# Nanobody variants against a RelE/ParE family toxin

The target was a bacterial type II toxin-antitoxin system RelE/ParE family toxin.

Target sequence: MKVTLHPAAEQDVHEAAAFYEREGSPIVAARFVAEFKRLAALLLEHPDIGSPRSNGQRGFAMSVFPYTVVYRVIADEVRILVVKHDSKRPGFGGRRA

Starting nanobody, numbered sequentially along the chain: QVQLQESGGGLVQPGGSLRLSCAASGFTVGRAIMSWVRQAPGEGREWVSVIYANTDSTYYVDSVKGRFTIARDNVKNTLYLLMDSLKSDDTAVYYCAKLALYPGHGGGTYWGQGTQVTVSS

This is the structural model for those sequences.
Amino acid sequence: MKVTLHPAAEQDVHEAAAFYEREGSPIVAARFVAEFKRLAALLLEHPDIGSPRSNGQRGFAMSVFPYTVVYRVIADEVRILVVKHDSKRPGFGGRRA
Amino acid sequence: QVQLQESGGGLVQPGGSLRLSCAASGFTVGRAIMSWVRQAPGEGREWVSVIYANTDSTYYVDSVKGRFTIARDNVKNTLYLLMDSLKSDDTAVYYCAKLALYPGHGGGTYWGQGTQVTVSS
Repeated sequence: MKVTLHPAAEQDVHEAAAFYEREGSPIVAARFVAEFKRLAALLLEHPDIGSPRSNGQRGFAMSVFPYTVVYRVIADEVRILVVKHDSKRPGFGGRRA
Repeated sequence: QVQLQESGGGLVQPGGSLRLSCAASGFTVGRAIMSWVRQAPGEGREWVSVIYANTDSTYYVDSVKGRFTIARDNVKNTLYLLMDSLKSDDTAVYYCAKLALYPGHGGGTYWGQGTQVTVSS
């Protein structure tokens, strides 16, 4: 079992971290990256922990930041498709595979 | 309208204690990333402590660990900084800050006007 990021999800993480660093807190930006990495490891250990969504996807809310990670389990892979803040429309990034 | 008002600063002897308060309006402190930031004359800003949204997870800069405690009261909508064992190096203006949770949230980061803490014999 492995965890992978869709290229657009990697960009989602980069943009979130850049936002927090730009808003004056490199400490908060570093915490965001650490929390994302911890969550990715958790999904690898427990791929069924997220809530079911349409199209065989699952969502899992971060506890410290108002972001949701959308992922899919394919064979022996957890593929992270979207990392979005909760004010984005529900269908944001829905065509990513 | 987001507003932050700090209070509780003052003159204190080394080894003394203070409790800073930051009364907030226009948002709920428990649902925001809140911080205390200090600035001494001629120095840059230093992020003293952070408390994260919807949790009691915190951060402290190394120089205040074990001496300072960040806390919030969601009923009073107030952020606190409990400062013990104060040292002369803690002398600064202390600002309460609300960080934006994501791009476009609440018009960005908000700062209070600051409260002076002076530690001298």

All structures and binding effects described here were computed, not measured.

## CDR2 and the CDR3 loop

The first mutant was Ala32Ser+Ser57Gln. In the binder, Ala32 of CDR1 had no stable contact, while Ser57 of CDR2 hydrogen-bonded to target Arg31. With both mutations made, the binder was predicted to grip about as tightly as the starting design, which remained the running best. Ser32 found no lasting partner, and Gln57 kept the hydrogen bond while also resting against Arg31, so the interface probably changed little.

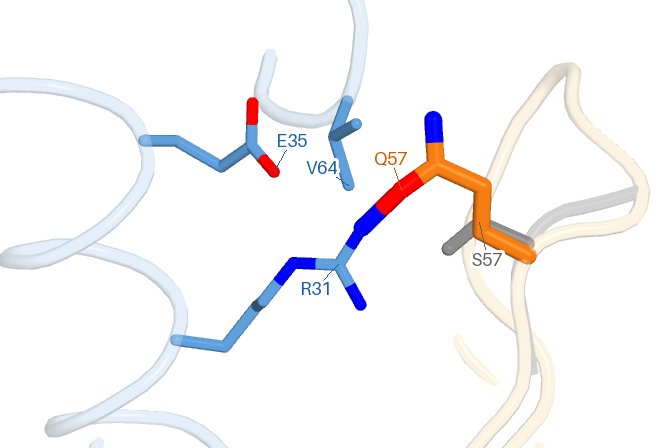
Ser57Gln near target Arg31, Glu35 and Val64, with the old side chain gray, the new one orange and target residues blue. Throughout, dashed lines are the polar contacts of just the one model drawn; the text follows the consensus of the predictions, so the two can differ.

Pro103Met replaced a CDR3 proline that lay against target Phe19. The computed verdict was a large loss. The mutant could not be placed reliably on the target. Proline restricts the backbone, so this version of the loop may have depended on it for its shape.

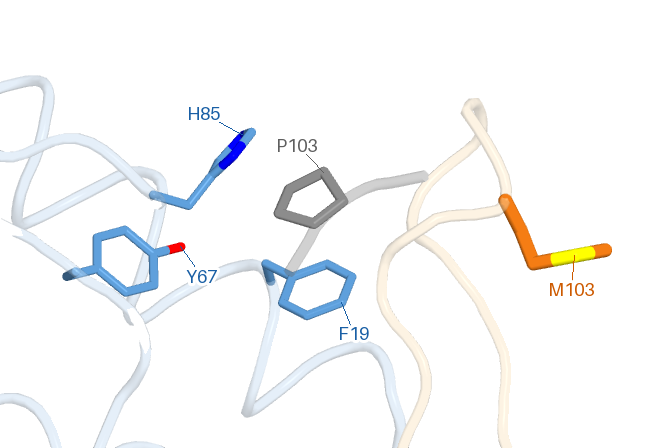
Pro103Met laid onto the earlier pose, beside target Phe19, Tyr67 and His85.

Ala100Ile+Leu101Tyr enlarged adjacent CDR3 residues. Ala100 had touched target Phe19, while Leu101 leaned on target Pro66 and hydrogen-bonded through its backbone to target Tyr20. The predicted effect on binding was strongly unfavorable. No dependable complex emerged. Either larger side chain could have crowded a stretch of loop that ran close to the target.

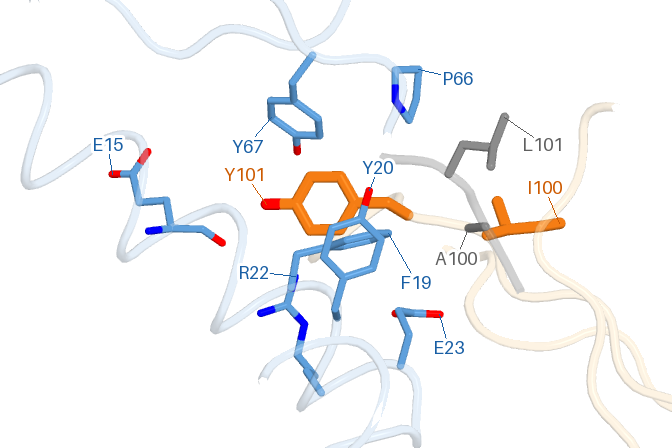
Ala100Ile+Leu101Tyr laid onto the earlier pose, around target Phe19, Tyr20, Glu23 and Pro66.

Leu101Trp+Tyr102His changed the same leucine along with binder Tyr102, which rested on target His85 and Ser87. This binder was predicted to be a far weaker hit than the running best. Its binding mode was unresolved. An aromatic ring at 101 may again have been too bulky, though the smaller, more polar histidine could also have contributed.

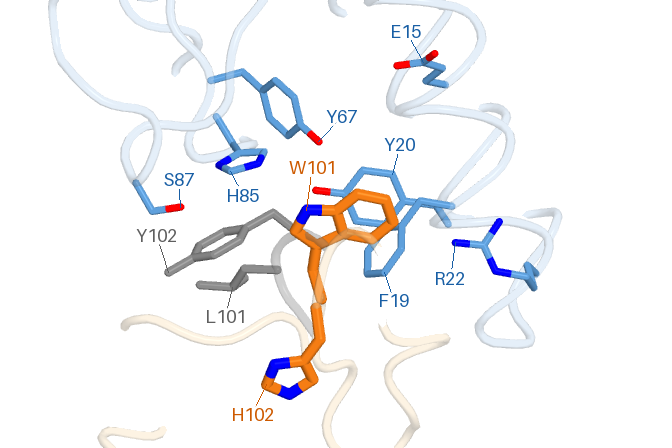
Leu101Trp+Tyr102His overlaid on the earlier pose, with target Tyr20, Tyr67, His85 and Ser87.

Pro103Ser put a small polar residue in place of the proline on target Phe19. Once it was made, the binder was expected to grip far more loosely than the running best. There was no trustworthy pose to inspect. Since serine and methionine had fared alike, lost loop rigidity seemed a likelier cause than side-chain size.

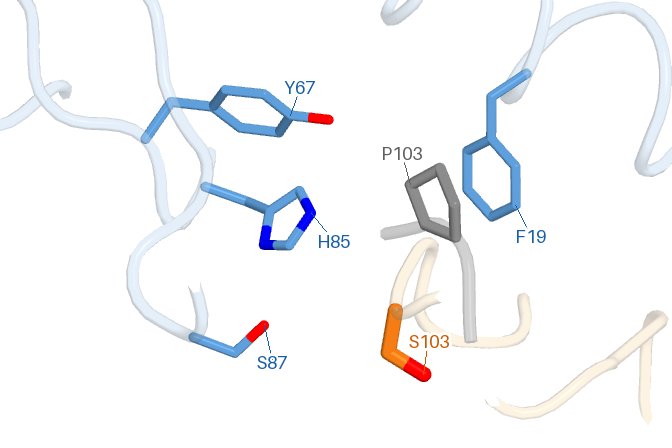
Pro103Ser overlaid on the earlier pose, near target Phe19, Tyr67 and His85.

Tyr52Ile+Ala53Thr altered CDR2, where Tyr52 spanned target Val28, Arg31, Val64 and Phe65, and Ala53 only grazed target Ser63 and Val64. The predicted verdict was a heavy loss. The mutant's position on the target was uncertain. Isoleucine probably could not cover the patch reached by the broad ring, although the threonine's share was not isolated.

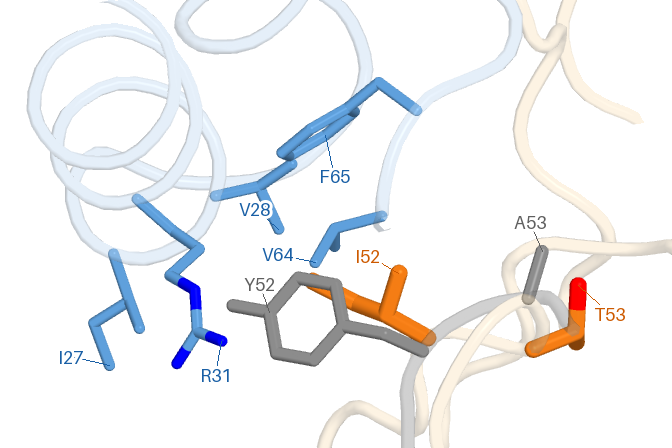
Tyr52Ile+Ala53Thr facing target Val28, Arg31, Val64 and Phe65.

Ala100Pro+Pro103Met changed the CDR3 residues that both touched target Phe19. The computed call on binding was favorable, and this mutant became the running best. Pro100 contacted target Phe19 and Glu23, and Met103 lay on Phe19. Elsewhere, binder Tyr102 reached target Tyr67, while binder Ile33 lost target Phe65. Pro103Met alone had been very harmful, so its effect depended on position 100. Plausibly the new proline took over bracing the loop, leaving 103 free to carry a flexible hydrophobic chain.

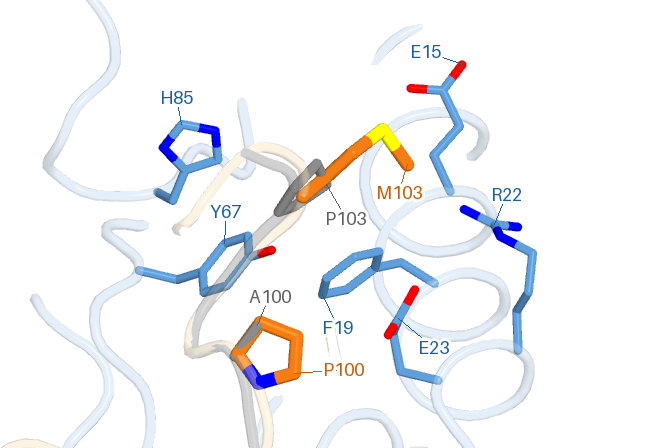
Ala100Pro+Pro103Met around target Glu15, Phe19, Glu23 and Tyr67.

## The patch around target Val28 and Arg31

Ser57Thr added a methyl group to the serine that hydrogen-bonded to target Arg31. The binder was modelled as a weaker hit than the running best. Thr57 merely brushed target Arg31 and Val64, without the hydrogen bond. Branching so near the backbone may have turned the hydroxyl away from its partner.

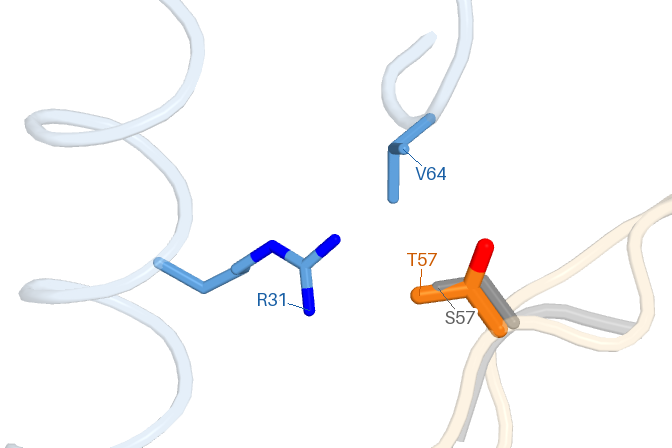
Ser57Thr beside target Arg31 and Val64.

Ile33Trp+Leu99Glu replaced a CDR1 and a CDR3 residue that both sat against target Val28. With these in place, the predicted grip was much looser than that of the running best. No convincing arrangement was found. Burying a carboxylate by a valine would be costly, and tryptophan might not have fitted, so either could have been responsible.

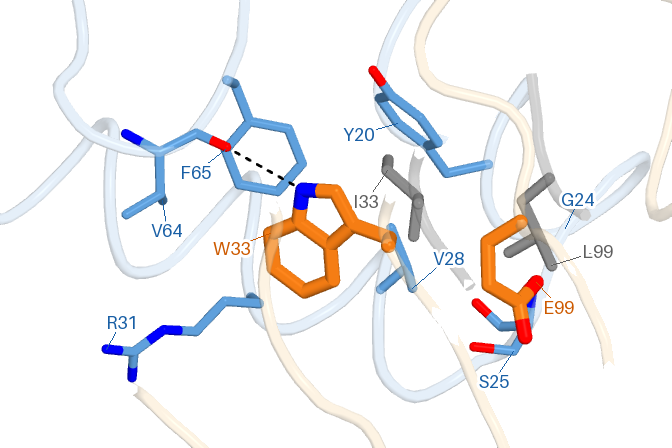
Ile33Trp+Leu99Glu near target Gly24, Ser25, Val28 and Phe65.

Tyr52Arg+Ser57Ala exchanged the ring spanning target Val28, Arg31, Val64 and Phe65, together with the serine bonded to Arg31. The verdict was a large predicted loss. The complex was poorly defined. Arg52 would have brought positive charge close to the target's arginine, and alanine had no hydroxyl to offer it, so both were plausible causes.

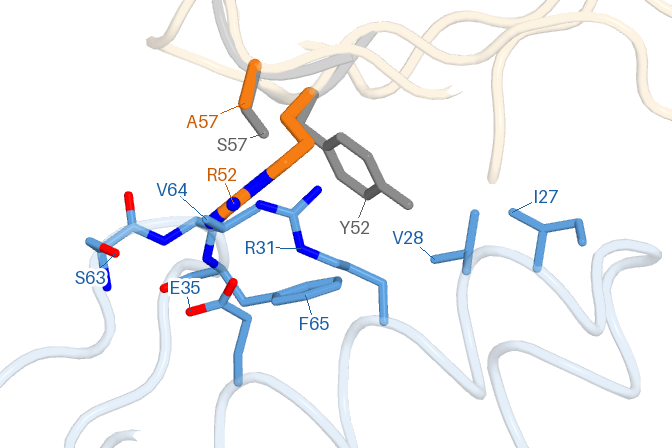
Tyr52Arg+Ser57Ala laid onto the earlier pose, with target Val28, Arg31, Val64 and Phe65.

Tyr52Phe+Met103Pro removed the hydroxyl from that same ring and restored proline where Met103 touched target Phe19. The predicted effect on binding was unfavorable. Phe52 kept the tyrosine's partners, Pro103 met target Phe19 and His85, and binder Trp47 gained target Ile27. These contacts did not explain the decline, and neither mutation could be singled out.

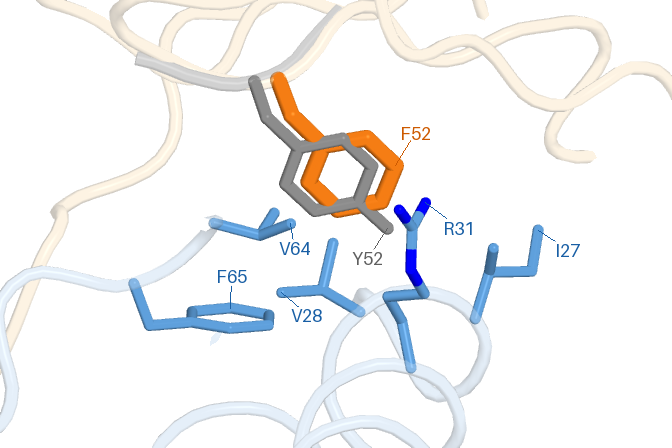
Tyr52Phe against target Val28, Arg31, Val64 and Phe65.

Ser57Gln, now on its own, lengthened the residue bonded to target Arg31. This binder was computed to be a weaker hit than the running best. Gln57 still made the hydrogen bond, but without the added packing seen in the first mutant. Ordering a longer side chain for the same bond may have carried a cost that the packing had offset earlier.

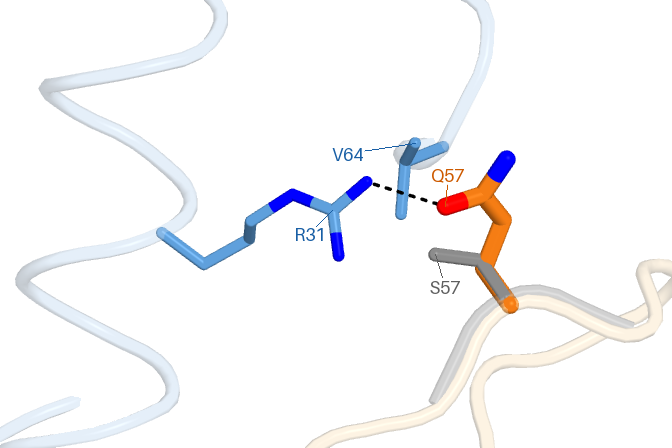
Ser57Gln next to target Arg31 and Val64.

## CDR3 and CDR1 along target Glu23, Pro66 and Phe65

Thr109Asn changed a CDR3 residue hydrogen-bonded to target Glu23 through both backbone and side-chain atoms. After this mutation, the binder was expected to hold the target far more loosely than the running best did. Its placement was unreliable. Asparagine is also polar, but its different reach and backbone preferences probably did not suit this closely fitted network.

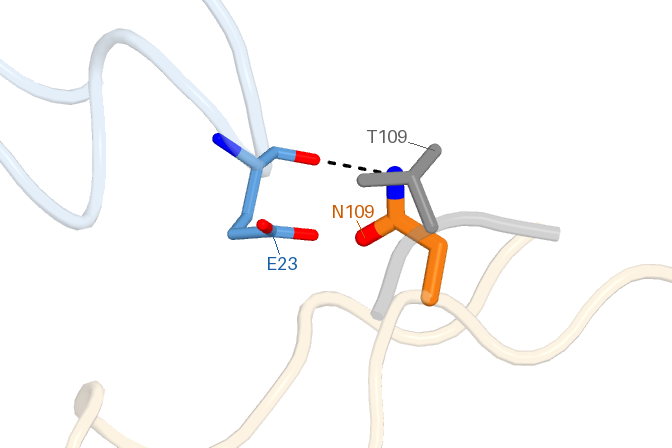
Thr109Asn beside target Glu23.

Leu101Val shortened the residue whose backbone bonded to target Tyr20, its only steady partner in the running best. The computed verdict was a gain, and the mutation was carried forward. Val101 kept that bond and nestled against target Pro66. Binder Trp47 gained target Ile27, Pro100 reached target Gly24, and Thr109 formed a backbone-to-backbone bond with target Glu23, although Tyr102 lost target Tyr67. The compact side chain may have let the loop settle closer, consistent with the earlier losses in mutants carrying tyrosine or tryptophan here.

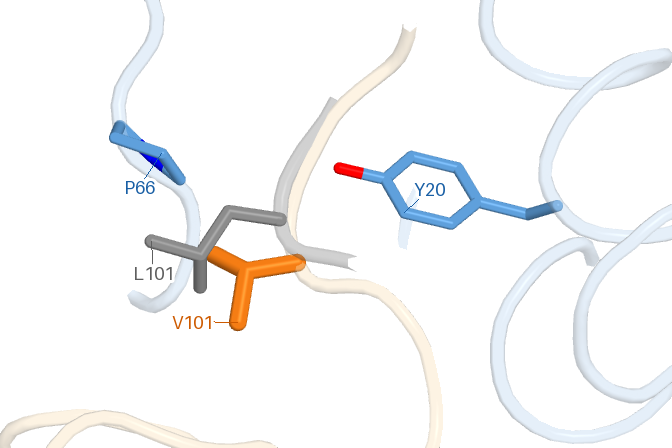
Leu101Val with target Tyr20 and Pro66.

Ile33Phe+His105Glu paired a change at Ile33, which touched target Val28, with one at CDR3 His105, which had no persistent contact. The call on predicted binding was favorable, and both mutations joined the running best. Phe33 bridged target Val28 and Phe65, while binder Tyr52 gave up its contact with Phe65. Glu105 only skimmed target Phe19, and the Met103 backbone gained a hydrogen bond to target Tyr67. Fuller aromatic packing at 33 was a plausible reason, but an effect of Glu105 on the loop could not be excluded.

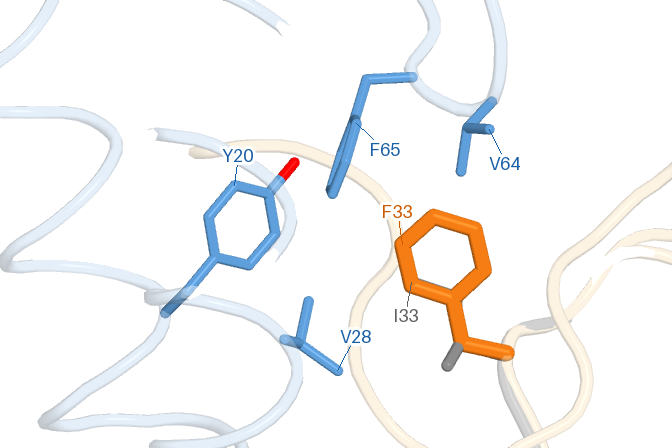
Ile33Phe among target Tyr20, Val28, Val64 and Phe65.

## The binder's aromatic face and its neighbors

Phe33Tyr+Tyr52Glu altered both the ring on target Val28 and Phe65 and the ring on target Val28, Arg31 and Val64. The binder was predicted to be a much weaker hit than the running best. It had no well-defined pose. Although glutamate could in principle pair with Arg31, it probably left the valines poorly covered, and the new hydroxyl at 33 may have been hard to bury.

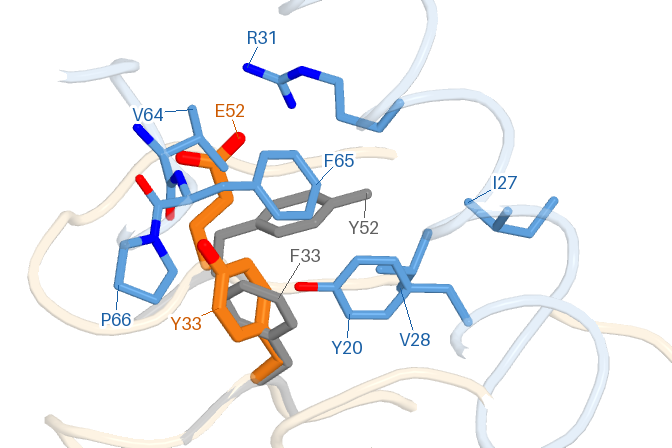
Phe33Tyr+Tyr52Glu overlaid on the earlier pose, near target Val28, Arg31, Val64 and Phe65.

Tyr59Leu+Glu105Val replaced the CDR2 tyrosine lying on target Ile27 and the glutamate at the edge of target Phe19. With both made, the modelled grip was far looser than that of the running best. New contacts could not be assigned. Losing the flat ring over Ile27 may have mattered, as might a branched hydrophobic residue reshaping CDR3.

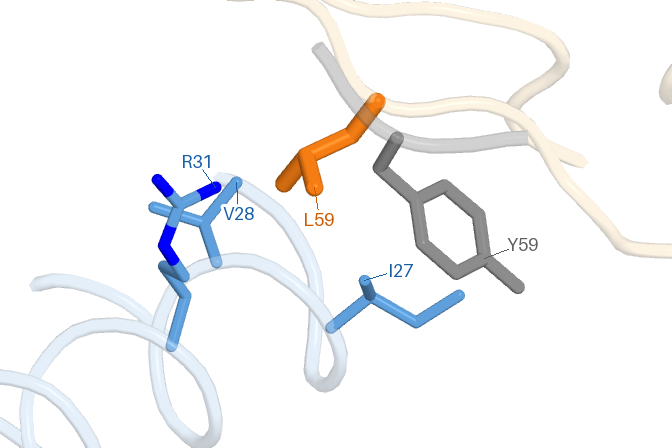
Tyr59Leu beside target Ile27, Val28 and Arg31.

Ala53Trp+Pro100His changed a CDR2 alanine with no regular contact and the proline set against target Phe19, Glu23 and Gly24. The predicted verdict was a large loss, and the running best stood. No credible complex resulted. The loop again lacked a proline at either 100 or 103, which may have loosened it, though the bulky tryptophan could also have interfered.

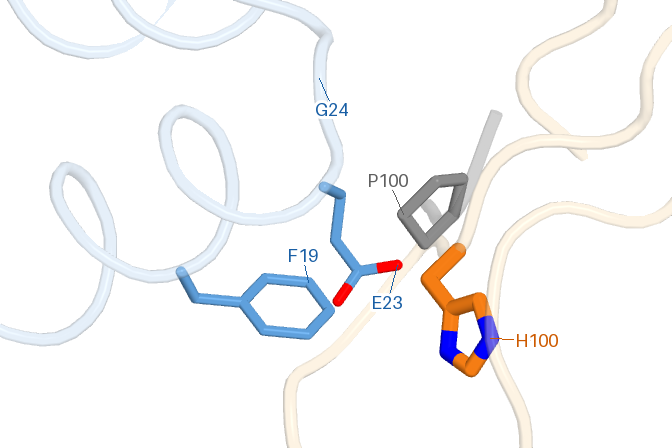
Pro100His near target Phe19, Glu23 and Gly24.

## The whole interface

The best design overall carried Ile33Phe+Ala100Pro+Leu101Val+Pro103Met+His105Glu. It was predicted to bind far better than the start, and its interface was modelled with confidence.

Final sequence: QVQLQESGGGLVQPGGSLRLSCAASGFTVGRAFMSWVRQAPGEGREWVSVIYANTDSTYYVDSVKGRFTIARDNVKNTLYLLMDSLKSDDTAVYYCAKLPVYMGEGGGTYWGQGTQVTVSS

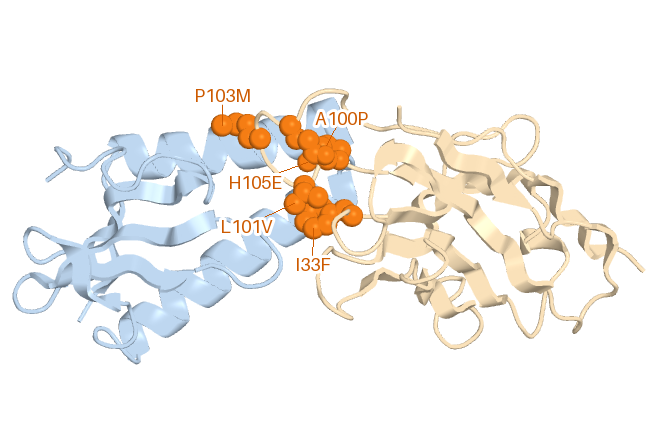
The final complex, with the target pale blue, the binder pale orange and side chains that differ from the start as orange spheres.

The predictions favored an aromatic cover over the target's hydrophobic patch: binder Phe33 on target Val28 and Phe65, Tyr52 on target Val28, Arg31 and Val64, and Tyr59 on target Ile27. Binder Trp47 and Val50 also met Ile27 but were never varied. At the edge, small Ser57 suited target Arg31 better than threonine or glutamine did as single mutations.

In CDR3, they favored Leu99 against target Gly24 and Ser25, proline at 100 and methionine at 103 around target Phe19, and compact valine at 101 on target Pro66. Tyr102 covered target Tyr67 and His85. Hydrogen bonds tied the backbones of binder 101 and 103 to target Tyr20 and Tyr67, respectively, and Thr109 to target Glu23.

The clearest things to avoid, by these predictions, were a loop with no proline at either 100 or 103, and asparagine at 109. Charge at binder 52 or 99, aliphatic replacements at 52 or 59, tryptophan at 33 and large rings at 101 also accompanied large predicted losses, though each was seen only alongside another mutation.